The target was a pyridoxamine 5'-phosphate oxidase family protein from Eubacteriales Family XIII, Incertae Sedis.

Target sequence, possibly a single domain of the protein: MKEIINFLEQNKFGNLATSADGQPYVRPFEYGFKTDDGVFFYTSDDKAVYSQLQSNPKASFCATDENLTYVQLTGDVKFTDDKKYKDMMIQNSRNASKIYQSADNPQFKVFYMPHGHAMMHKHEGGYVCDENF

Starting nanobody, numbered sequentially along the chain: QVQLQESGGGLVQAGGSLRLSCAASGSISSNKNNGWYRQAPGKQRELVAAIFTKGDTFYANSVKGRFTISRDNAANTVYLQMNSLKPEDTAVYYCNVFEKLSSGRTGEYWGQGTQVTVSS

Predicted structure:
């Protein structure tokens, strides 16, 4: 898991996949941070991804570097009202800080994968690393 | 009803240490996140340190290596050990608890705050 998290810290921007009523959706997305509680992301309650996750709380995140190495995270998601994670997101993401300014912004929502499956694939050599978390 | 009471604040010279305590009265679930916030005059309240349900900790960059959060679940008390204090640490310090009940309901509690003043 350390190698996968280090990759995500170096390659924070990827794509998040969701689904609603059997229809897949995907959009650019930012990895936040990891704790022992899970992997954390943020969104706004006025975006389609928020409604999709409310109706079907499942997601997959994929980030790729310039060498075509990629990491995929897959799991169920939960939203949290605990302001401490919102404060941490503001400190860990320049974009979140710029968009929402503070953890008190009512549109600012933090969600996380408490557990799931993590996979890393290195294009050169075909190396694959699979882990549950 | 859960109530939080901070203690251990006061006046200390730069380079000194203080230990803050936050005692909870009432019943709090084991599924809880604890935090210490501070607010200096004219500034926004900021998260200083947190300890989460599974024991992970977080520290603001301005206090890393100097402050340590810890928790005694049996005593329903959270501590903030503050070492190598600087005048910039002068603020009112607030403890915070967020809990998730077995029913799925949540609770958020704040203390009234304790003043920390660091003289140069």
């Amino acid at each position: 898991m350390k190698e996968i998290i280090n990759f995500l810290e170096q390659n924070k921007f990827g794509n998040l996949a969701t689904s609603a009523d059997g229809q897949p959706y995907v959009r650019p997305f930012e990895y936040g941070f990891k704790t022992d509680d899970g992997v954390f992301f943020y969104t706004s309650d006025d975006k389609a991804v928020y409604s999709q996750l409310q109706s079907n709380p499942k997601a997959s995140f994929c980030a790729t570097d310039e060498n075509l190495t990629y990491v995929q995270l897959t799991g169920d998601v939960k939203f949290t009202d605990d302001k401490k994670y919102k404060d941490m997101m503001i400190q860990n993401s320049r974009n979140a800080s710029k968009i929402y300014q503070s953890a008190d912004n009512p549109q600012f929502k933090v969600f996380y994968m408490p557990h799931g499956h993590a996979m890393m694939h290195k294009h050169e050599g075909g190396y694959v690393c699979d882990e549950n978390f | 009803q859960v109530q939080l009471q901070e203690s251990g604040g006061g006046l200390v010279q730069a380079g000194g240490s203080l230990r803050l305590s936050c005692a909870a009265s009432g019943s709090i679930s084991s599924n809880k996140n604890n935090g210490w916030y501070r607010q200096a005059p004219g500034k926004q309240r900021e998260l200083v340190a947190a300890i989460f349900t599974k024991g992970d900790t977080f520290y603001a960059n301005s206090v890393k290596g100097r402050f340590t959060i810890s928790r005694d679940n049996a005593a329903n008390t959270v501590y903030l050990q503050m070492n190598s204090l600087k005048p910039e640490d002068t603020a009112v310090y607030y403890c915070n608890v967020f809990e998730k009940l077995s029913s799925g309901r949540t609770g958020e509690y704040w203390g009234q705050g304790t003043q920390v003043t660091v003289s140069s």

No binding measurements entered this account, and every structure and outcome in it was computed.

The first trial considered D56N in the binder's CDR2. Relative to the starting design, predicted affinity was sharply lowered. D56 had rested against the target's T35 and D36 and formed a hydrogen bond to the backbone of D36, despite the like charge nearby. Asparagine removed that apparent repulsion, yet the variant could not be placed reliably on the target. The carboxylate, a strong hydrogen-bond acceptor, may have been worth more than its charge cost.

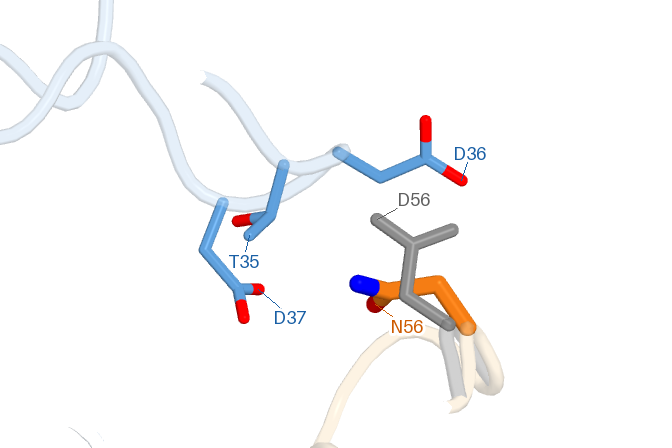
D56N laid onto the earlier design's pose, with the old side chain in gray, the new one in orange and the target's T35, D36 and D37 in blue. In every panel, a dashed line is a polar contact in that particular model; only those that persist from model to model count as bonds in the text.

Under N33I, in CDR1, the interface was predicted to become weaker. The binder's N33 had made a hydrogen bond to D82, in a loop of the target. Isoleucine has no side-chain donor, and the variant's binding mode was uncertain. A likely explanation was that the acidic group had lost a polar partner.

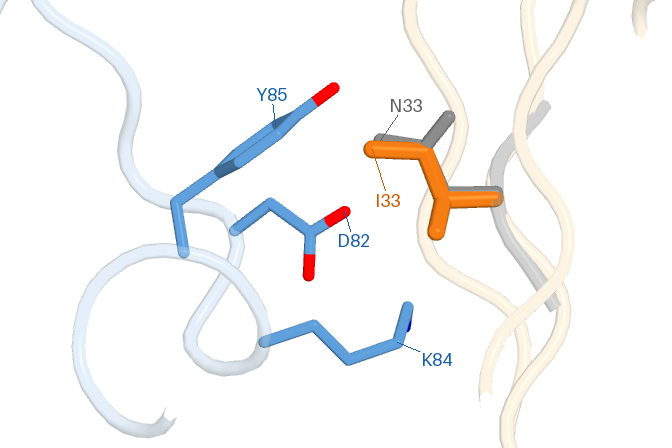
N33I laid onto the earlier design's pose, near the target's D82, K84 and Y85.

The variant N33Y/F52Y/D56S gave a large loss of predicted affinity. It replaced the binder's hydrogen-bonding residues facing the target's D82 and D36, and added a hydroxyl to the ring that had leaned on the target's Y85 and M88. No dependable arrangement of the complex emerged, and the loss could not be assigned to any one mutation.

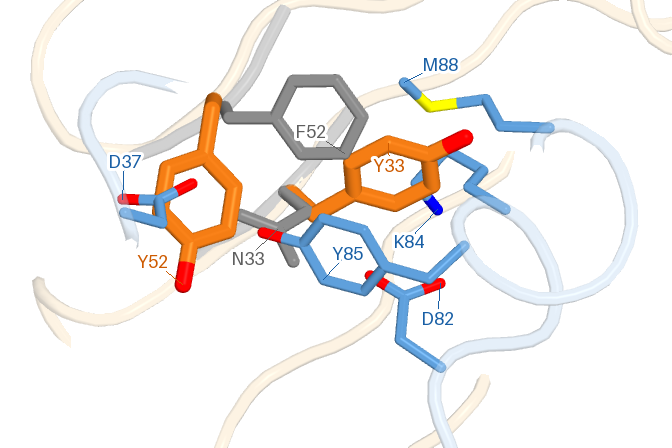
F52Y and N33Y laid onto the earlier design's pose, near the target's D37, D82, K84, Y85 and M88.

When S103G was assessed, the binder outperformed the starting design in predicted binding. This CDR3 position had no lasting contact with the target as either serine or glycine, so the contacts did not explain the gain. Glycine permits backbone angles that other residues resist, and may have eased the loop's conformation. The variant became the best design so far.

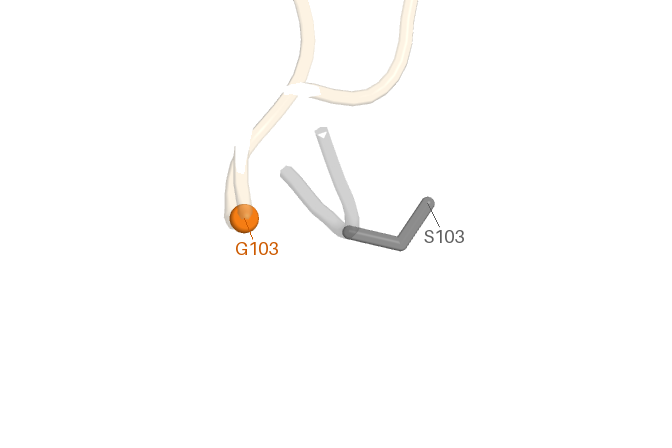
S103G, with no target residue close enough to be drawn.

With F52L in place, the prediction left the best design so far as the better binder. F52, in CDR2, had lain against Y85 and M88 on the target's helix. Leucine kept the hydrophobic character but gave up the flat ring, and the complex was no longer modelled with confidence. In this sequence, at least, the smaller side chain seemed an inadequate substitute.

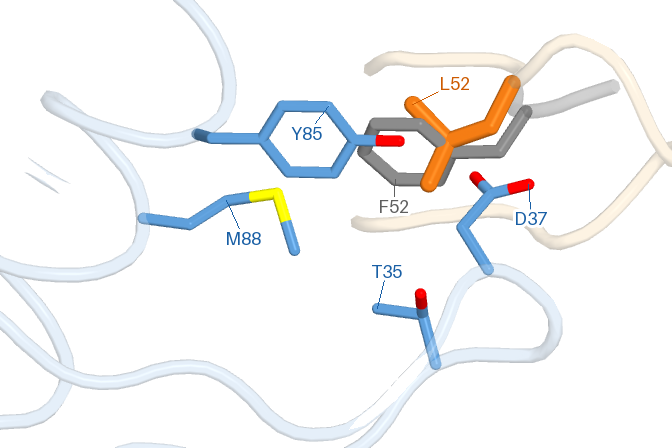
F52L beside the target's T35, D37, Y85 and M88.

Within the binder's CDR3, the F98Y mutation increased predicted affinity. Tyrosine lay against the target's D81 and D82 just as phenylalanine had, and a hydrogen bond appeared elsewhere, between the binder's K100 and the target's Y112. A ring with a polar tip plausibly suited the exposed acidic loop better, although no hydrogen bond from the hydroxyl itself was seen. F98Y was carried forward alongside S103G.

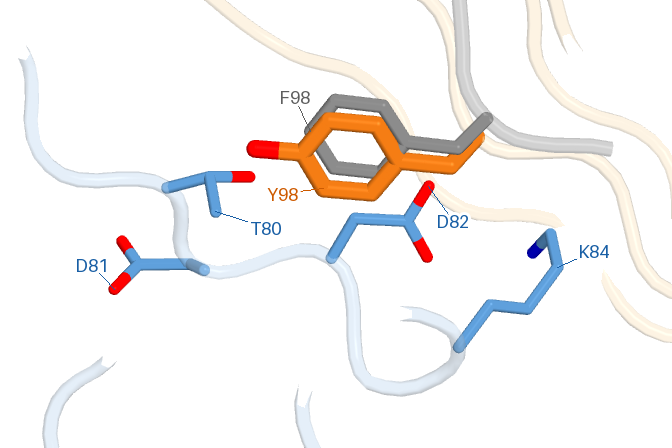
F98Y beside the target's T80, D81, D82 and K84.

The next trial considered F58I in CDR2. Against the best design so far, predicted affinity fell steeply. F58 had covered the target's M88 and Q91, which lie about a helical turn apart, and the isoleucine variant found no well-defined position on the target. Aromatic rings pair well with methionine, and a short, branched side chain probably could not span the same surface.

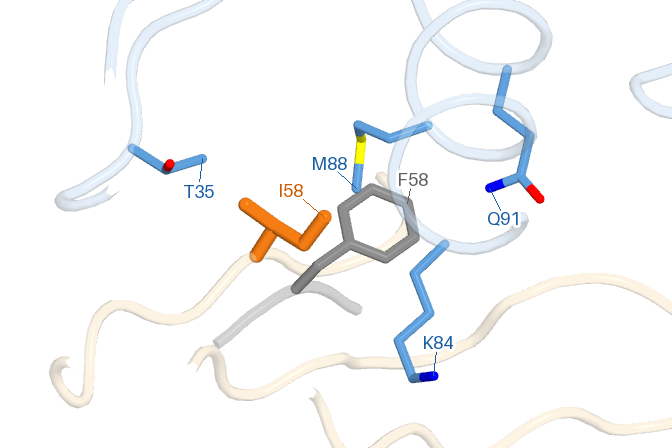
F58I near the target's T35, K84, M88 and Q91.

Under F52I/F58L/N96T, the modelled interface became much weaker. In the best design so far, the binder's F52 touched the target's K84, Y85 and M88, its F58 met M88 and Q91, and its N96 formed a hydrogen bond to K84. The variant altered all of these, and its placement was unreliable. Removing both rings around M88 was a plausible cause, but their effect could not be separated from that of N96T.

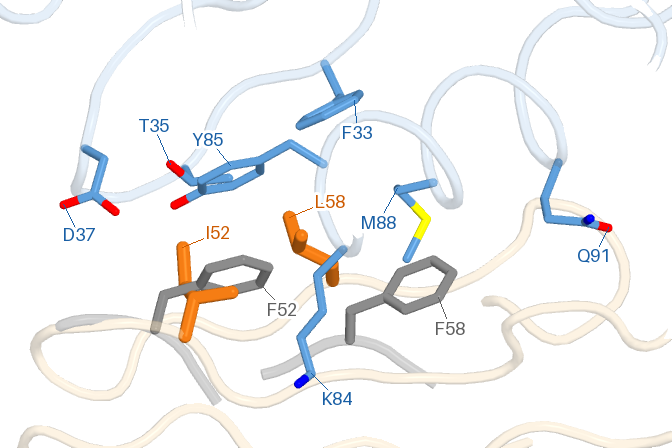
F52I and F58L near the target's T35, K84, Y85, M88 and Q91.

The variant K54I/F58Y/Y98S showed a loss of predicted affinity. Its new residues all engaged the target. I54 stayed against D36 and added a backbone hydrogen bond to it, Y58 kept M88 while forming hydrogen bonds to Q91 and N92, and S98 traded the ring's contact with D81 and D82 for hydrogen bonds to D82 and K84.

Elsewhere, the binder's Y37, L47 and G55 gained contacts, but its N33 lost a hydrogen bond to the target's Y85, and its A50 and F52 drew away from the target's K84. The new polar bonds apparently did not repay what was lost, though no single mutation could be blamed.

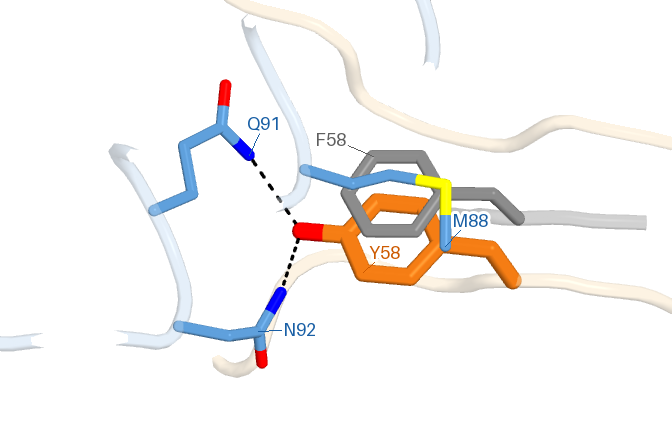
F58Y beside the target's M88, Q91 and N92.

On assessment, N33D/G35E/K54Y fell far short of the best design so far in predicted binding. The binder's N33 had made hydrogen bonds to the target's D82 and Y85 and rested against K84, its G35 had only grazed K84, and its K54 had lain against D36. The variant had no trustworthy binding mode. Adding two acids and removing a lysine opposite an aspartate-rich surface may have caused repulsion, though crowding was also possible.

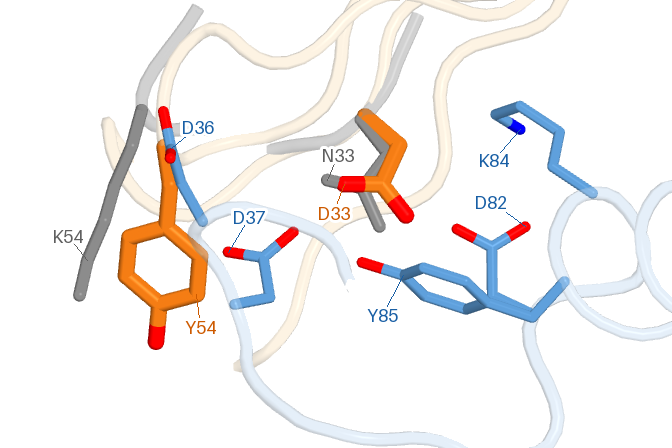
N33D and K54Y laid onto the earlier design's pose, near the target's D36, D37, D82, K84 and Y85.

Once D56Y was introduced, the best design so far remained the better predicted binder by a wide margin. Tyrosine still touched the target's T35 and D36, but the hydrogen bond to the D36 backbone was gone. The binder's Y37 gained contact with the target's D87, while its N33 lost the bond to Y85 and its Y59 and N61 lost backbone bonds to Q91. As with asparagine, relieving the like charge brought no benefit, which suggested that aspartate's particular hydrogen bond helped to seat the whole binder.

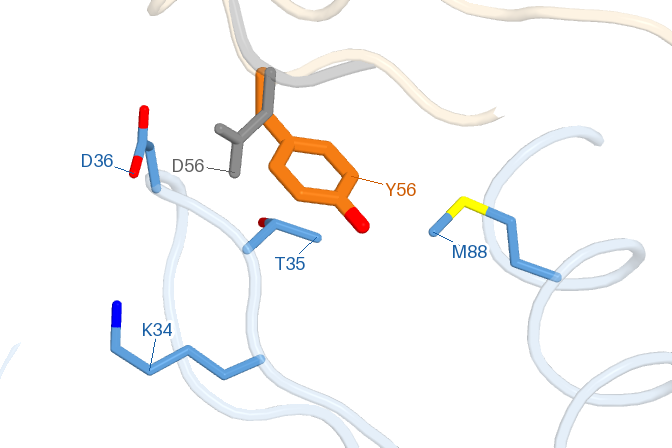
D56Y beside the target's K34, T35, D36 and M88.

In CDR3, the Y98L mutation greatly decreased predicted affinity. The binder's tyrosine had lain across the target's D81 and D82, whereas with leucine the complex could not be modelled convincingly. Both phenylalanine and tyrosine had been accommodated here, so the broad ring seemed to matter more than hydrophobicity alone.

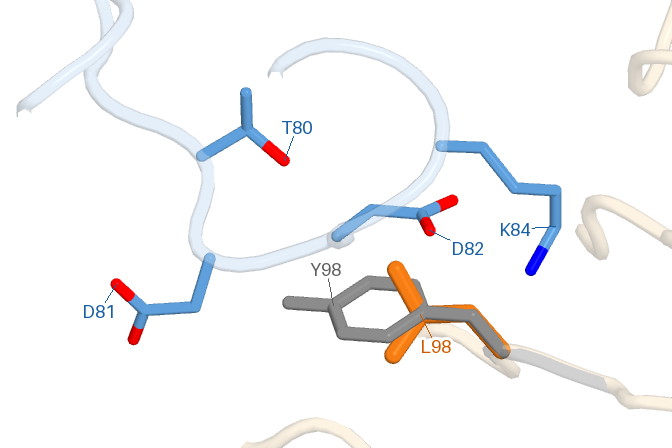
Y98L laid onto the earlier design's pose, near the target's T80, D81, D82 and K84.

Another trial considered N34D/F52L/T53S. Relative to the best design so far, predicted affinity was raised. The binder's position 34 only brushed the target's K84 both before and after, as did position 53 with the target's D37. L52 kept contact with the target's Y85 and reached T35, giving up K84 and M88, and the binder's A50 also lost contact with K84.

F52L alone had lowered predicted affinity in an earlier background, so its effect seemed to depend on the surrounding sequence. D34 may have offered a favorable charge near the target's K84, and S53 may have given CDR2 room to adjust, but neither was tested separately. All three mutations were carried forward.

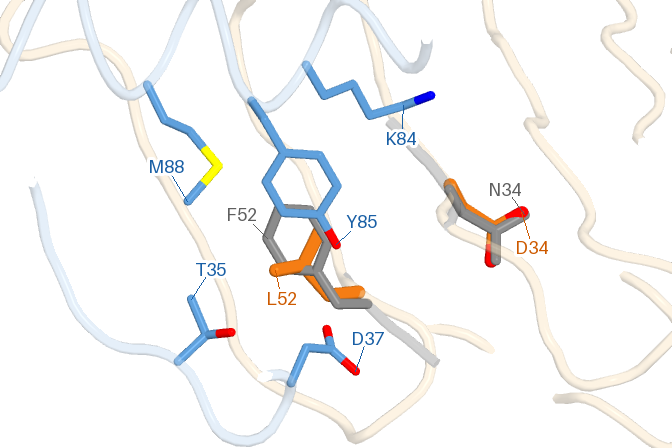
F52L and N34D near the target's T35, D37, K84, Y85 and M88.

Under G35E, the interface was expected to become far weaker. The binder's glycine had sat at the edge of contact with the target's K84, and although glutamate might in principle have paired with that lysine, no credible complex was obtained. Position 35 probably had little room for a long side chain, and the target's nearby D82 may have opposed the charge.

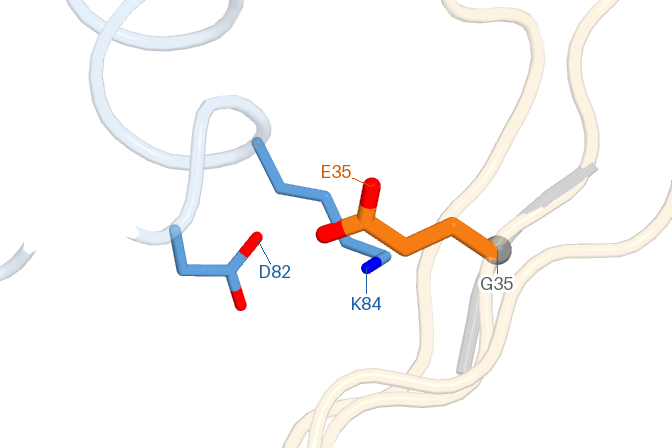
G35E laid onto the earlier design's pose, near the target's D82 and K84.

The variant F58Y, now tested alone, produced a large loss of predicted affinity. Tyrosine kept contact with the target's M88 and formed a hydrogen bond to Q91, and the binder's N33, Y37 and L47 gained contacts. However, the binder's Y59 and N61 lost their hydrogen bonds to Q91. The hydroxyl appeared to reorganize the contacts around that glutamine unfavorably. Together with the isoleucine result, this pointed to a need for an unsubstituted aromatic ring.

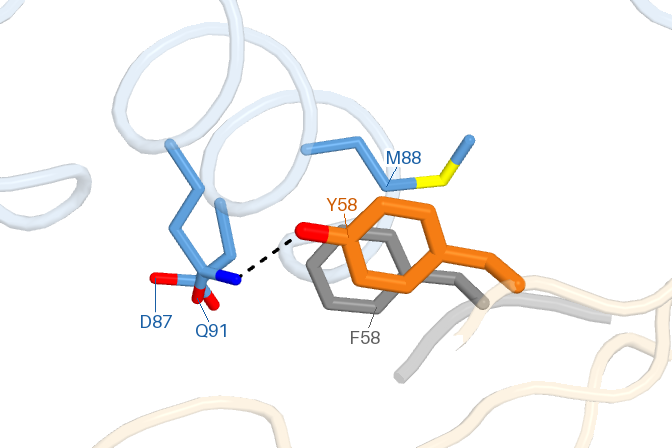
F58Y beside the target's D87, M88 and Q91.

When D56Y/Y59T/N96S was assessed, it greatly underperformed the best design so far in predicted binding. The binder's Y56 touched only the target's T35, losing D36, and T59 lacked the backbone bond that Y59 had made to Q91. S96 still formed hydrogen bonds to the target's K84. The binder's N61 also lost its bonds to Q91 and its N33 slipped away from K84, while Y37 and L47 gained contacts. D56Y alone had caused a similar disturbance, so the other two mutations could not be judged.

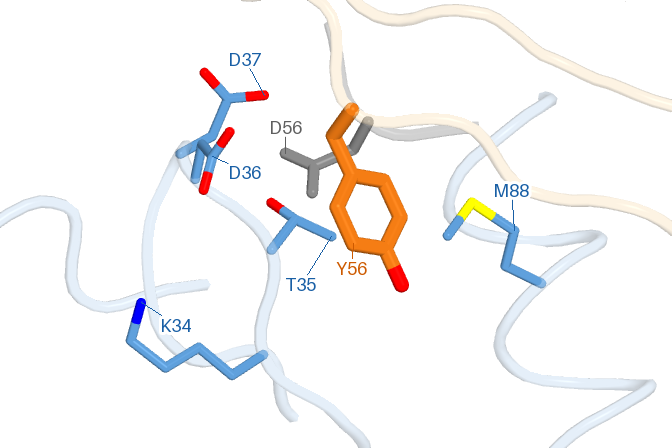
D56Y beside the target's K34, T35, D36, D37 and M88.

The best design overall carried N34D/F52L/T53S/F98Y/S103G. It was predicted to bind far better than the starting nanobody, and its interface was modelled with confidence.

Final sequence: QVQLQESGGGLVQAGGSLRLSCAASGSISSNKNDGWYRQAPGKQRELVAAILSKGDTFYANSVKGRFTISRDNAANTVYLQMNSLKPEDTAVYYCNVYEKLSGGRTGEYWGQGTQVTVSS

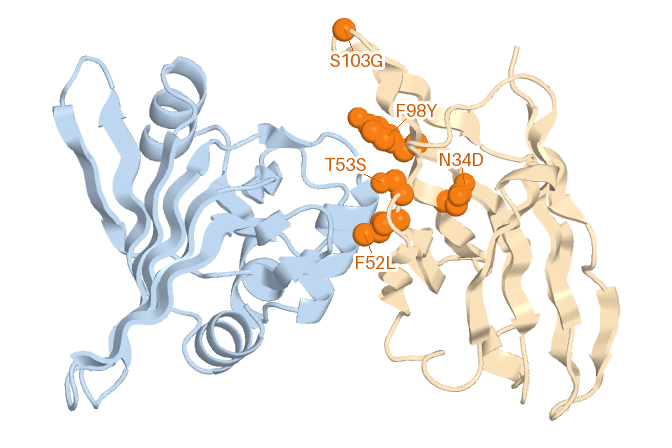
The whole final complex, with the target in pale blue, the binder in pale orange and the side chains that differ from the start as orange spheres.

The predictions favored a binder that held the target's helix from K84 to Q91 together with the acidic loops beside it. On the loops, they favored aspartate at binder position 56 for the D36 backbone, asparagine at 33 for D82 and the adjoining Y85, and an aromatic ring at 98, preferably tyrosine, over D81 and D82. On the helix, they favored phenylalanine at 58 against M88 and Q91, with the binder's Y59 and N61 bonded to Q91. The binder's N96, Y37 and L47 completed the contacts with K84 and D87, though none was varied alone. Position 52 suited a hydrophobic side chain against the target's Y85, with leucine favored only in the company of D34 and S53, and glycine was preferred at 103.

The predictions disfavored replacing D56 to relieve its like charge, putting isoleucine at 33, exchanging the rings at 58 or 98 for aliphatic side chains, and putting glutamate in place of the binder's G35. They also disfavored tyrosine at 58, whose new hydrogen bond came at the expense of those already holding the target's Q91.